# Side-chain replacements in an antibody Fv directed at a HesB/IscA family protein

The surface covered by the starting Fv spans a helix, the loop after it and neighbouring β-strands of a HesB/IscA family protein from an unclassified Rhodoblastus. All structures and binding effects described here are computed, and none is measured.

Target sequence: MSELVAEQVVATERALKRVAEVLRDEAPGSFLRISVNGGGCSGFQYAFDIVPAAEEGDIILGDSESRLALDPVSLDYIKGAQIDFVDDLMGSSFRIENPNATASCGCGTSFAV

Starting Fv: VH: EVQLVESGGGLVQPGGSLRLSCAASGFTISEYTVHWVRQAPGKGLEWVASIDPSGGSTSYADSVKGRFTISADTSKNTAYLQMNSLRAEDTAVYYCAREGAFNKMYWGQGTLVTVSS VL: DIQMTQSPSSLSASVGDRVTITCRASQSISDNVAWYQQKPGKAPKLLIYSDILRQSGVPSRFSGSRSGTDFTLTISSLQPEDFATYYCQQDEDNRLTFGQGTKVEIK

Structure prediction before any mutation:
């Protein structure tokens, strides 16, 4: 149980709802694609791309309405994370709670391992 | 494919009038907020006017209020900017833009208005 | 009225440099900041919307971020085609507000 959960990435219901809202006006079959790239304040940065289709081998985190995909190359950096969407006094944003991160900044869009 | 094509720009004397058109394709113009945005030569982008869906409320920048009128004709799928009492400082490229969710905007290519003696 | 204060007004950089452009909103706003690239004689081109979402077809070197009322566009490794003017923009309160622009020039 714990090992399997620790190696998977999950999206909350709030995050999936937001993905569906973002994609409502996009071309049919479009995805929001998440990846981890070098850069950012602490060495790594999440990227959020609108794409016309998922890439071959992408990890699908949503459904036909909430089309959310994760870059499989990024998995080692983000495994066990929870992708959420938060609307609070700091503003609205996707929030990634990543157990691999030792620090984060930019409302959680950059992190160190 | 969402497209917006502006037309109606040209040379006009101060105090004159001009009507700009924004022909829309790939969407129904009355279902989305449409904006006019202008850019004077060598200057930044300036919002001019907006019209909300279904002939709803209109909004204007202070610099044009009382002189410009934004409208839409659903049967022609076209938005308009009627510009009266034109001044030299109204010289700009005028862009039409359709608002999408989360501030995803779709822009036309612009039409030049020159107000000069 | 919400004001967007963009900085710097201009910068000079070399190909390969990391470039950072910042906009500050005069009050708290939702996640609706957009970033545009504009080349002379062309309409503005959307790069980023909803603070962080990269528009389809935009190169991965462009990224957006937010901290409170500070919004940032970053170009991780500047390319020759990136020399242009950049604008931030918000759409709260049924009007549009643009930053003053940042001209990025070749050093």
């Amino acid at each position: 149980m714990s090992e399997l959960v620790a190696e998977q990435v999950v999206a909350t219901e709030r995050a999936l709802k937001r993905v569906a809202e973002v994609l409502r006006d996009e071309a049919p079959g479009s995805f929001l694609r998440i990846s981890v790239n070098g850069g950012g304040c602490s060495g790594f940065q999440y990227a959020f791309d609108i794409v016309p289709a998922a890439e071959e081998g992408d990890i699908i985190l949503g459904d036909s309405e909430s089309r959310l995909a994760l870059d499989p190359v990024s998995l080692d950096y983000i495994k066990g994370a929870q992708i959420d969407f938060v609307d609070d006094l700091m503003g609205s944003s996707f929030r990634i709670e990543n157990p691999n991160a030792t620090a984060s900044c930019g409302c959680g869009t950059s992190f160190a391992v | 494919e969402v497209q917006l094509v502006e037309s109606g720009g040209g040379l006009v004397q101060p105090g004159g009038s001009l009507r700009l058109s924004c022909a829309a394709s790939g969407f129904t113009i009355s279902e989305y907020t449409v904006h006019w945005v202008r850019q004077a030569p060598g200057k930044g982008l300036e919002w001019v006017a907006s019209i909300d869906p279904s002939g709803g409320s209109t909004s204007y920048a202070d610099s044009v209020k009382g002189r410009f009128t934004i409208s839409a004709d659903t049967s022609k799928n076209t938005a308009y900017l009627q510009m009266n009492s034109l001044r030299a400082e109204d010289t700009a490229v005028y862009y039409c833009a359709r608002e999408g969710a989360f501030n995803k905007m779709y822009w036309g290519q612009g039409t030049l208005v020159t107000v000069s003696s | 009225d919400i004001q967007m204060t963009q900085s710097p007004s201009s910068l000079s950089a070399s190909v390969g440099d990391r470039v950072t452009i910042t906009c500050r909103a005069s009050q708290s706003i939702s996640d609706n900041v957009a970033w545009y690239q504009q080349k002379p004689g062309k309409a503005p081109k959307l790069l980023i919307y909803s603070d962080i979402l990269r528009q389809s077809g935009v190169p991965s070197r462009f990224s957006g971020s937010r901290s409170g009322t500070d919004f940032t566009l970053t170009i991780s490794s500047l390319q020759p085609e990136d020399f242009a003017t950049y604008y931030c923009q918000q759409d709260e309160d049924n009007r549009l507000t643009f930053g003053q622009g940042t001209k990025v020039e070749i050093k």

Binder residues carry H: (heavy chain) or L: (light chain), and target residues have no prefix. Numbering runs sequentially along each chain and follows no antibody scheme. Each step modifies the baseline, the best design up to that point, and is compared with it.

## Step 1: H:F102E and L:I52Y

The interaction made by this variant is predicted to lose strength against the baseline. In CDR-H3, H:Phe102 rests on helix residues Arg18, Glu21 and Val22. Glutamate gives up Glu21 and pairs with Arg18, while L:Asp31 loses its own salt bridge to that arginine, so the charge pair is merely exchanged. In CDR-L2, L:Tyr52 keeps Phe48, reaches Ser93 and Phe94, and hydrogen-bonds to the Phe94 backbone. These gains may not repay placing a carboxylate beside nonpolar Val22.

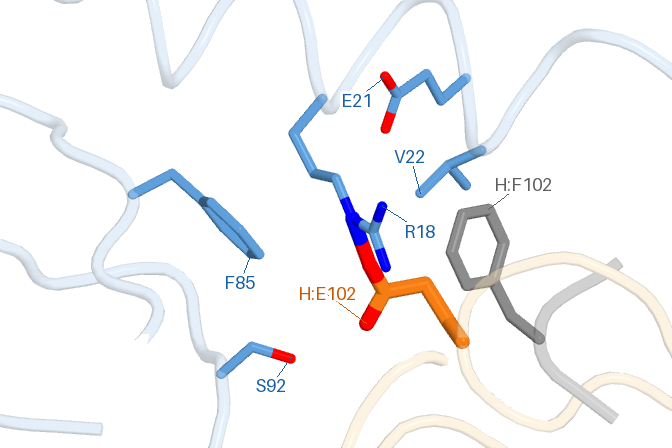
H:F102E near Arg18, Glu21 and Val22, with the old side chain gray, the new one orange and target residues blue. Here and below, any dashes link polar atoms that lie close in one sampled model; the discussion ignores those that don't recur across predictions.

## Step 2: H:E99Q and H:F102L

The modelled interaction with the target benefits, and this variant becomes the baseline. H:Leu102 keeps Arg18 and exchanges Glu21 and Val22 for Phe85, while H:Ala101 settles against Glu21. The L:Asp31–Arg18 salt bridge and the L:Leu53–Val22 contact disappear. Leucine may fit better between helix and strand. However, H:Gln99, which like the glutamate makes no steady contact, could help by removing a negative charge near an acidic surface.

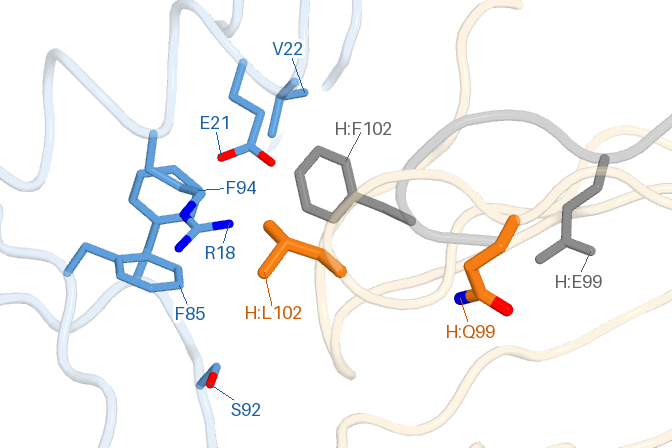
H:F102L and H:E99Q, shown with Arg18, Glu21, Val22 and Phe85.

## Step 3: H:K104R, L:L53F and L:S56A

The variant's predicted affinity sinks far below the baseline. No reliable binding pose emerges, so only the former contacts are informative: H:Lys104 pairs with Glu26, L:Leu53 lies against Phe48 and Phe94, and L:Ser56 touches Ile50. Arginine preserves the charge but changes its geometry, and phenylalanine may crowd the target's aromatic rings.

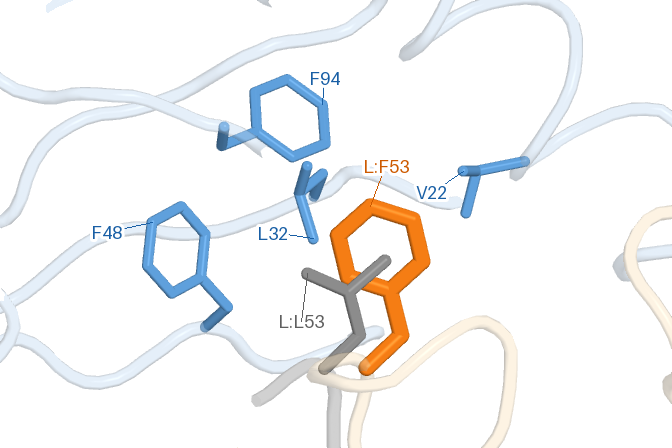
L:L53F, shown with Val22, Leu32, Phe48 and Phe94.

## Step 4: H:R98N and L:S30Y

The modelled interaction loses much of its strength, and the Fv cannot be placed with confidence. In the baseline, H:Arg98 forms a salt bridge with Asp25, which neutral asparagine cannot reproduce. L:Ser30 in CDR-L1 bonds backbone to backbone with Ser92, a close approach that a bulky tyrosine might disturb.

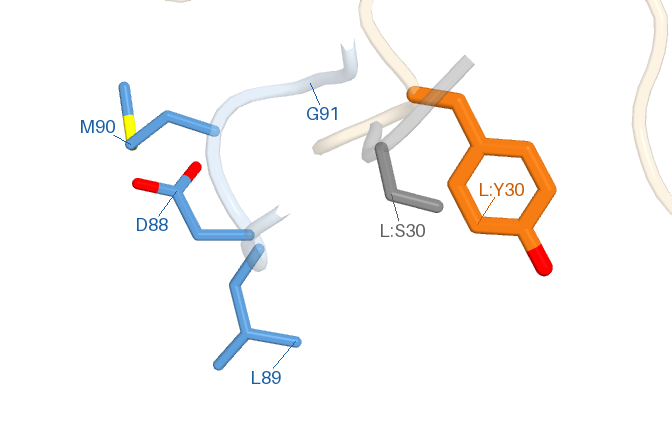
L:S30Y laid onto the baseline pose, with Asp88, Leu89, Met90 and Gly91.

## Step 5: H:Y32D and L:Y49F

The interaction is predicted to benefit, and both replacements are carried forward. In CDR-H1, H:Tyr32 only grazes Arg24 and Asp25, whereas aspartate forms a salt bridge with Arg24. Framework residue L:Tyr49 has only slight contact with Val22 and Ile50 in the baseline, but phenylalanine packs against both, plausibly because it has no hydroxyl to accommodate. H:Lys104 gains a hydrogen bond to the Val22 backbone, although H:Arg98 now lies near the like-charged Arg24.

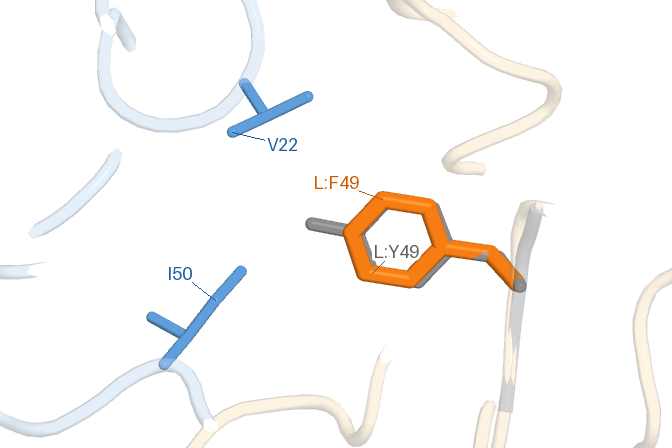
L:Y49F, shown with Val22 and Ile50.

## Step 6: H:D32Y and H:A101S

Predicted affinity stays about level, and the baseline is retained. The restored H:Tyr32 hydrogen-bonds to Arg24 in place of the salt bridge, and H:Arg98 no longer crowds that arginine. H:Ser101 turns alanine's packing against Glu21 into a hydrogen bond. The Arg24 salt bridge thus appears replaceable, which hints that L:Phe49 matters more in step 5, unless the serine compensates here.

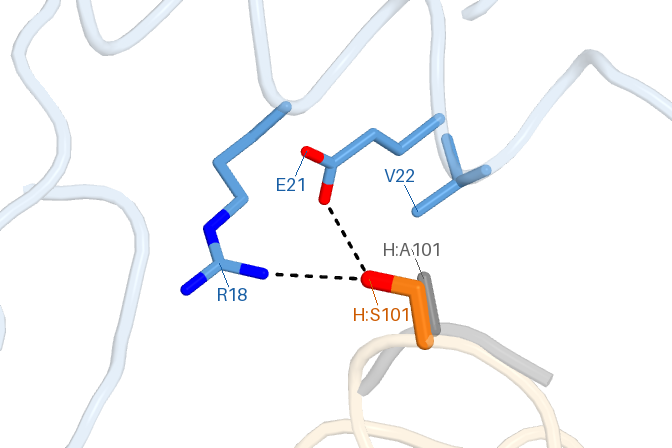
H:A101S, shown with Arg18, Glu21 and Val22.

## Step 7: L:F49Y and L:L53I

This variant's computed interaction loses strength against the baseline. With the hydroxyl back, L:Tyr49 only brushes Val22 and Ile50, and H:Lys104 loses its bond to the Val22 backbone. The β-branched L:Ile53 keeps Phe94 but trades Phe48 for Ile50. Looser nonpolar packing at either position could outweigh a new contact between L:Arg66 and Cys107.

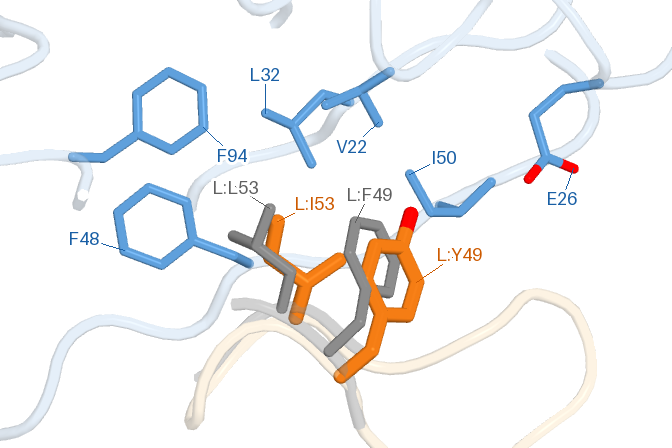
L:L53I and L:F49Y, shown with Val22, Phe48, Ile50 and Phe94.

## Step 8: H:L102P and L:N32E

The predicted interaction is essentially unaffected, and neither replacement is kept. H:Leu102 touches Val22 and Phe85 in this baseline, while proline touches Arg18 and Val22. L:Glu32 in CDR-L1, like the asparagine, hydrogen-bonds to Ser92, and it adds a salt bridge with Arg18. L:Leu53 gains Val22, but the H:Val2–Asp25 and H:Ala101–Glu21 contacts lapse. Gains and losses appear to cancel.

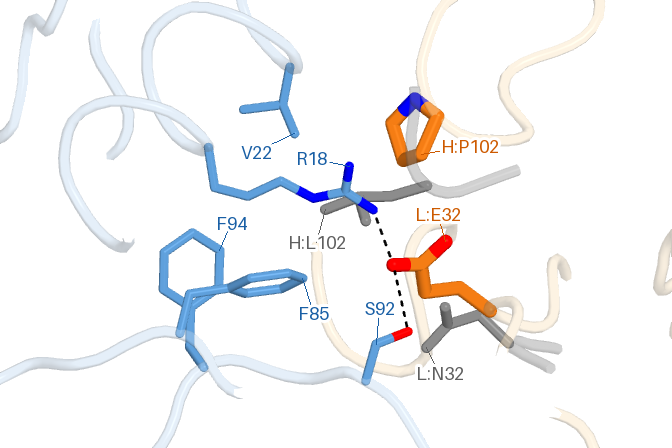
H:L102P and L:N32E, shown with Arg18, Val22, Phe85 and Ser92.

## Step 9: H:A101S, L:S30N and L:F49Y

The variant's affinity is expected to fall below the baseline. The pose shifts, and H:Ser101 bonds to Arg24 instead of resting on Glu21. L:Asn30 lacks serine's backbone bond with Ser92, and L:Tyr49 keeps Ile50 but leaves Val22. The H:Leu102–Phe85, H:Val2–Asp25 and H:Lys104–Val22 contacts also go. L:Asp31 regains Arg18 and touches Ser92, and L:Leu53 reaches Val22, apparently without making up the difference.

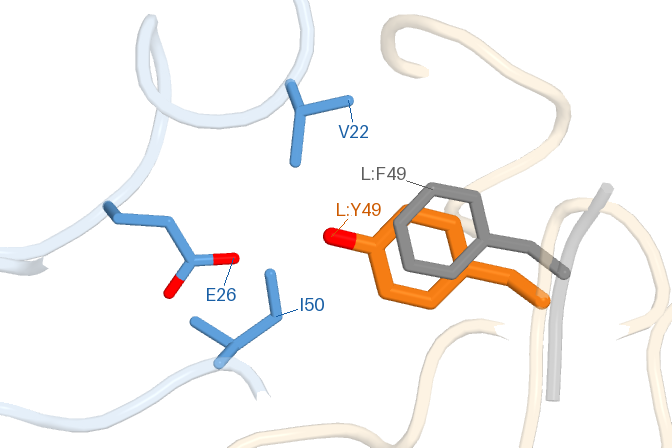
L:F49Y, shown with Val22, Glu26 and Ile50.

## Step 10: H:L102F, L:S50V and L:I52F

The modelled interaction keeps roughly the strength of the baseline, which stays in place. H:Phe102 adds Arg18 and Glu21 to leucine's Val22 and Phe85, and L:Phe52 adds Ser93 to isoleucine's Phe48 and Thr109. L:Val50 in CDR-L2 remains as marginal to Ser92 as the serine. The larger rings fit, but the contacts do not explain why wider coverage brings no gain.

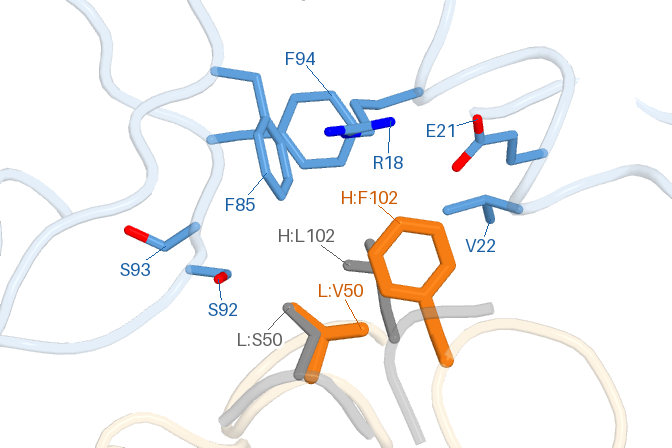
H:L102F and L:S50V, shown with Arg18, Glu21, Val22, Phe85 and Ser92.

## Step 11: H:L102E, L:S50A and L:R54F

The predicted interaction suffers severely, leaving no trustworthy pose. Glutamate introduces a charge where H:Leu102 meets Val22 and Phe85, echoing step 1. L:Ser50 has little contact to lose. In CDR-L2, L:Arg54 bonds through its backbone to Phe48 and Ile50 and forms a salt bridge with Asp49 that phenylalanine cannot make. The effects of the three replacements cannot be separated.

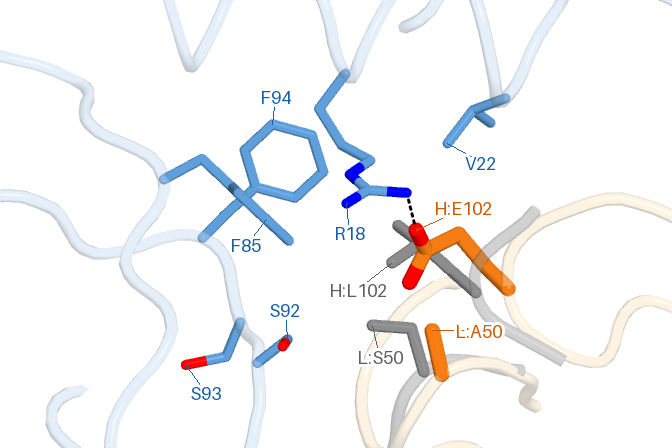
H:L102E and L:S50A, shown with Val22, Phe85, Ser92 and Phe94.

## Step 12: H:Y106D, L:S50W and L:L53K

Computed affinity drops far below the baseline, again without a dependable pose. H:Tyr106 in CDR-H3 packs against Asp25, which an aspartate would tend to repel. Tryptophan needs far more room than L:Ser50 occupies near Ser92, and lysine brings a charge to the site where L:Leu53 meets Phe48 and Phe94. Any of these could be responsible.

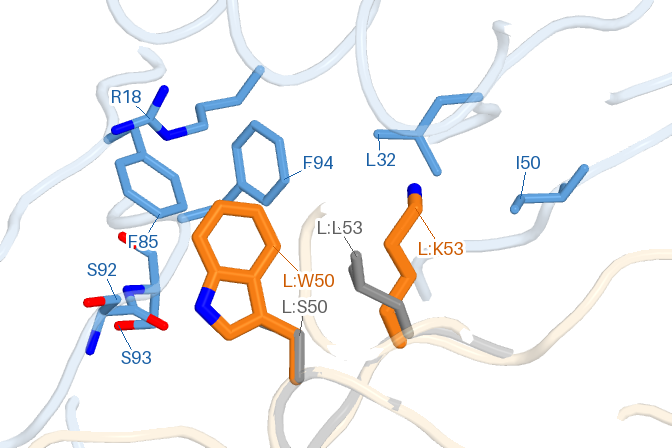
L:S50W and L:L53K laid onto the baseline pose, with Phe85, Ser92, Ser93 and Phe94.

## Step 13: H:A101S, L:I29W and L:R54Y

The interaction is predicted to gain strength, and all three replacements enter the baseline. L:Ile29 in CDR-L1 scarcely reaches Leu89, whereas the larger tryptophan packs against Met90 in the same loop. L:Tyr54 surrenders the Asp49 salt bridge but lies on Ala47 and Asp49 and preserves the backbone bonds to Phe48 and Ile50. H:Ser101 rests on Glu21 as alanine does. H:Leu102 gains Ser92 and Phe94, and H:Lys104 trades its Val22 bond for packing on Ile50. Broader packing plausibly accounts for the improvement.

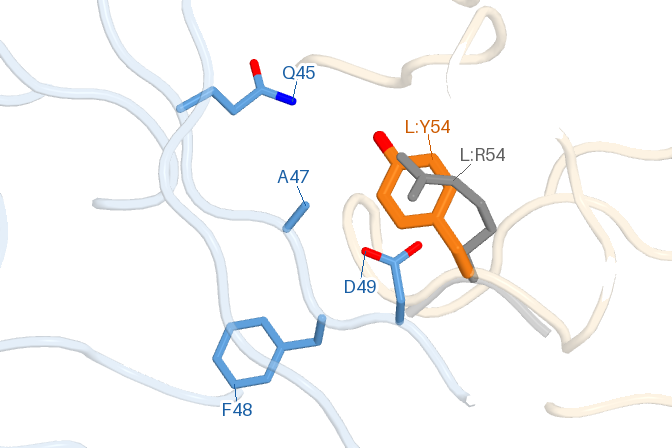
L:R54Y, shown with Gln45, Ala47, Phe48 and Asp49.

## Step 14: H:L102F and L:F49I

The modelled interaction suffers heavily, and no credible pose is found. In the baseline, H:Leu102 sits among Arg18, Phe85, Ser92 and Phe94, and L:Phe49 spans Val22 and Ile50. Because H:Phe102 is tolerated in step 10, suspicion falls on L:Ile49, which may be too short to span that gap. The changed baseline could also leave less room at H:102.

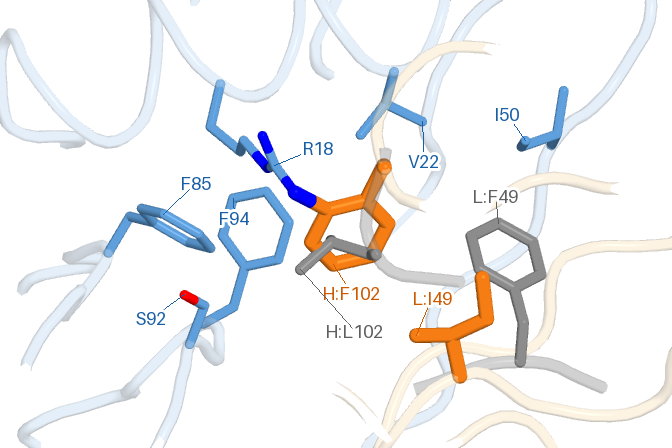
H:L102F and L:F49I, shown with Arg18, Val22, Ile50, Phe85 and Phe94.

## Step 15: L:F49Y and L:Y54R

The variant's predicted affinity sinks far below the baseline. L:Tyr49 only skims Val22, Glu26 and Ile50. L:Arg54 keeps the backbone bonds and restores the Asp49 salt bridge, but lacks tyrosine's packing on Ala47 and Asp49. H:Leu102 loses Ser92 and Phe94, and H:Lys104 loses Ile50. The recovered charge pair seems a poor substitute for this packing.

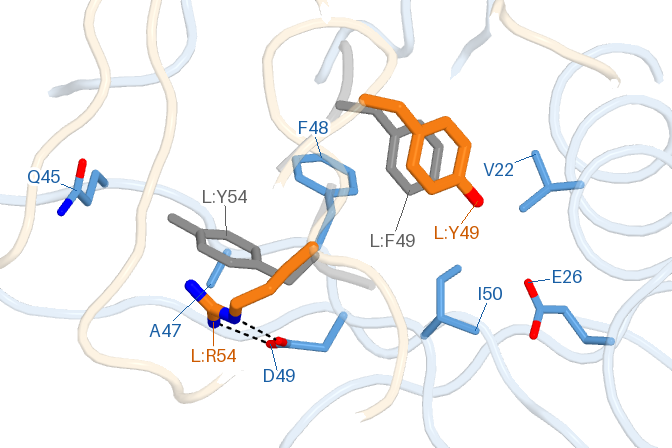
L:Y54R and L:F49Y, shown with Val22, Ala47, Phe48, Asp49 and Ile50.

## The resulting design

The best design is that of step 13, carrying H:Y32D, H:E99Q, H:A101S, H:F102L, L:I29W, L:Y49F and L:R54Y. Its interface is modelled with confidence, and its predicted binding is far better than that of the starting Fv.

Final Fv: VH: EVQLVESGGGLVQPGGSLRLSCAASGFTISEDTVHWVRQAPGKGLEWVASIDPSGGSTSYADSVKGRFTISADTSKNTAYLQMNSLRAEDTAVYYCARQGSLNKMYWGQGTLVTVSS VL: DIQMTQSPSSLSASVGDRVTITCRASQSWSDNVAWYQQKPGKAPKLLIFSDILYQSGVPSRFSGSRSGTDFTLTISSLQPEDFATYYCQQDEDNRLTFGQGTKVEIK

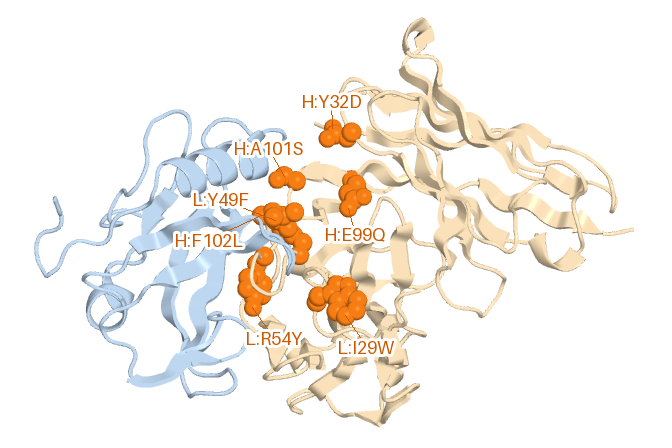
The final complex, with the target pale blue, the binder pale orange and side chains that differ from the start as orange spheres.

## What the predictions favor for this target

The predictions favor a nonpolar centre, with phenylalanine at L:49 across Val22 and Ile50, leucine at L:53 against Phe48 and Phe94, and leucine at H:102 near Phe85. Proline or phenylalanine at H:102 can be tolerated in some combinations. Beside this centre, L:Ile52 and L:Tyr54 pair with the target strand through their backbones, with the tyrosine ring covering Ala47 and Asp49, while L:Trp29 extends the interface to Met90.

At the polar rim, the favored design matches Asp25 with H:Arg98, Glu26 with H:Lys104 and Arg24 with H:Asp32, although a hydrogen-bonding tyrosine may serve at H:32. No variant that adds a salt bridge to Arg18 or Asp49 improves on its baseline.

The choices to avoid are tyrosine or isoleucine at L:49, glutamate at H:102, and departures from leucine at L:53 or serine at L:30, since every step introducing one lowers predicted binding. Each step combines replacements, so these preferences are inferred, and those that recur, such as phenylalanine over tyrosine at L:49, are the best supported.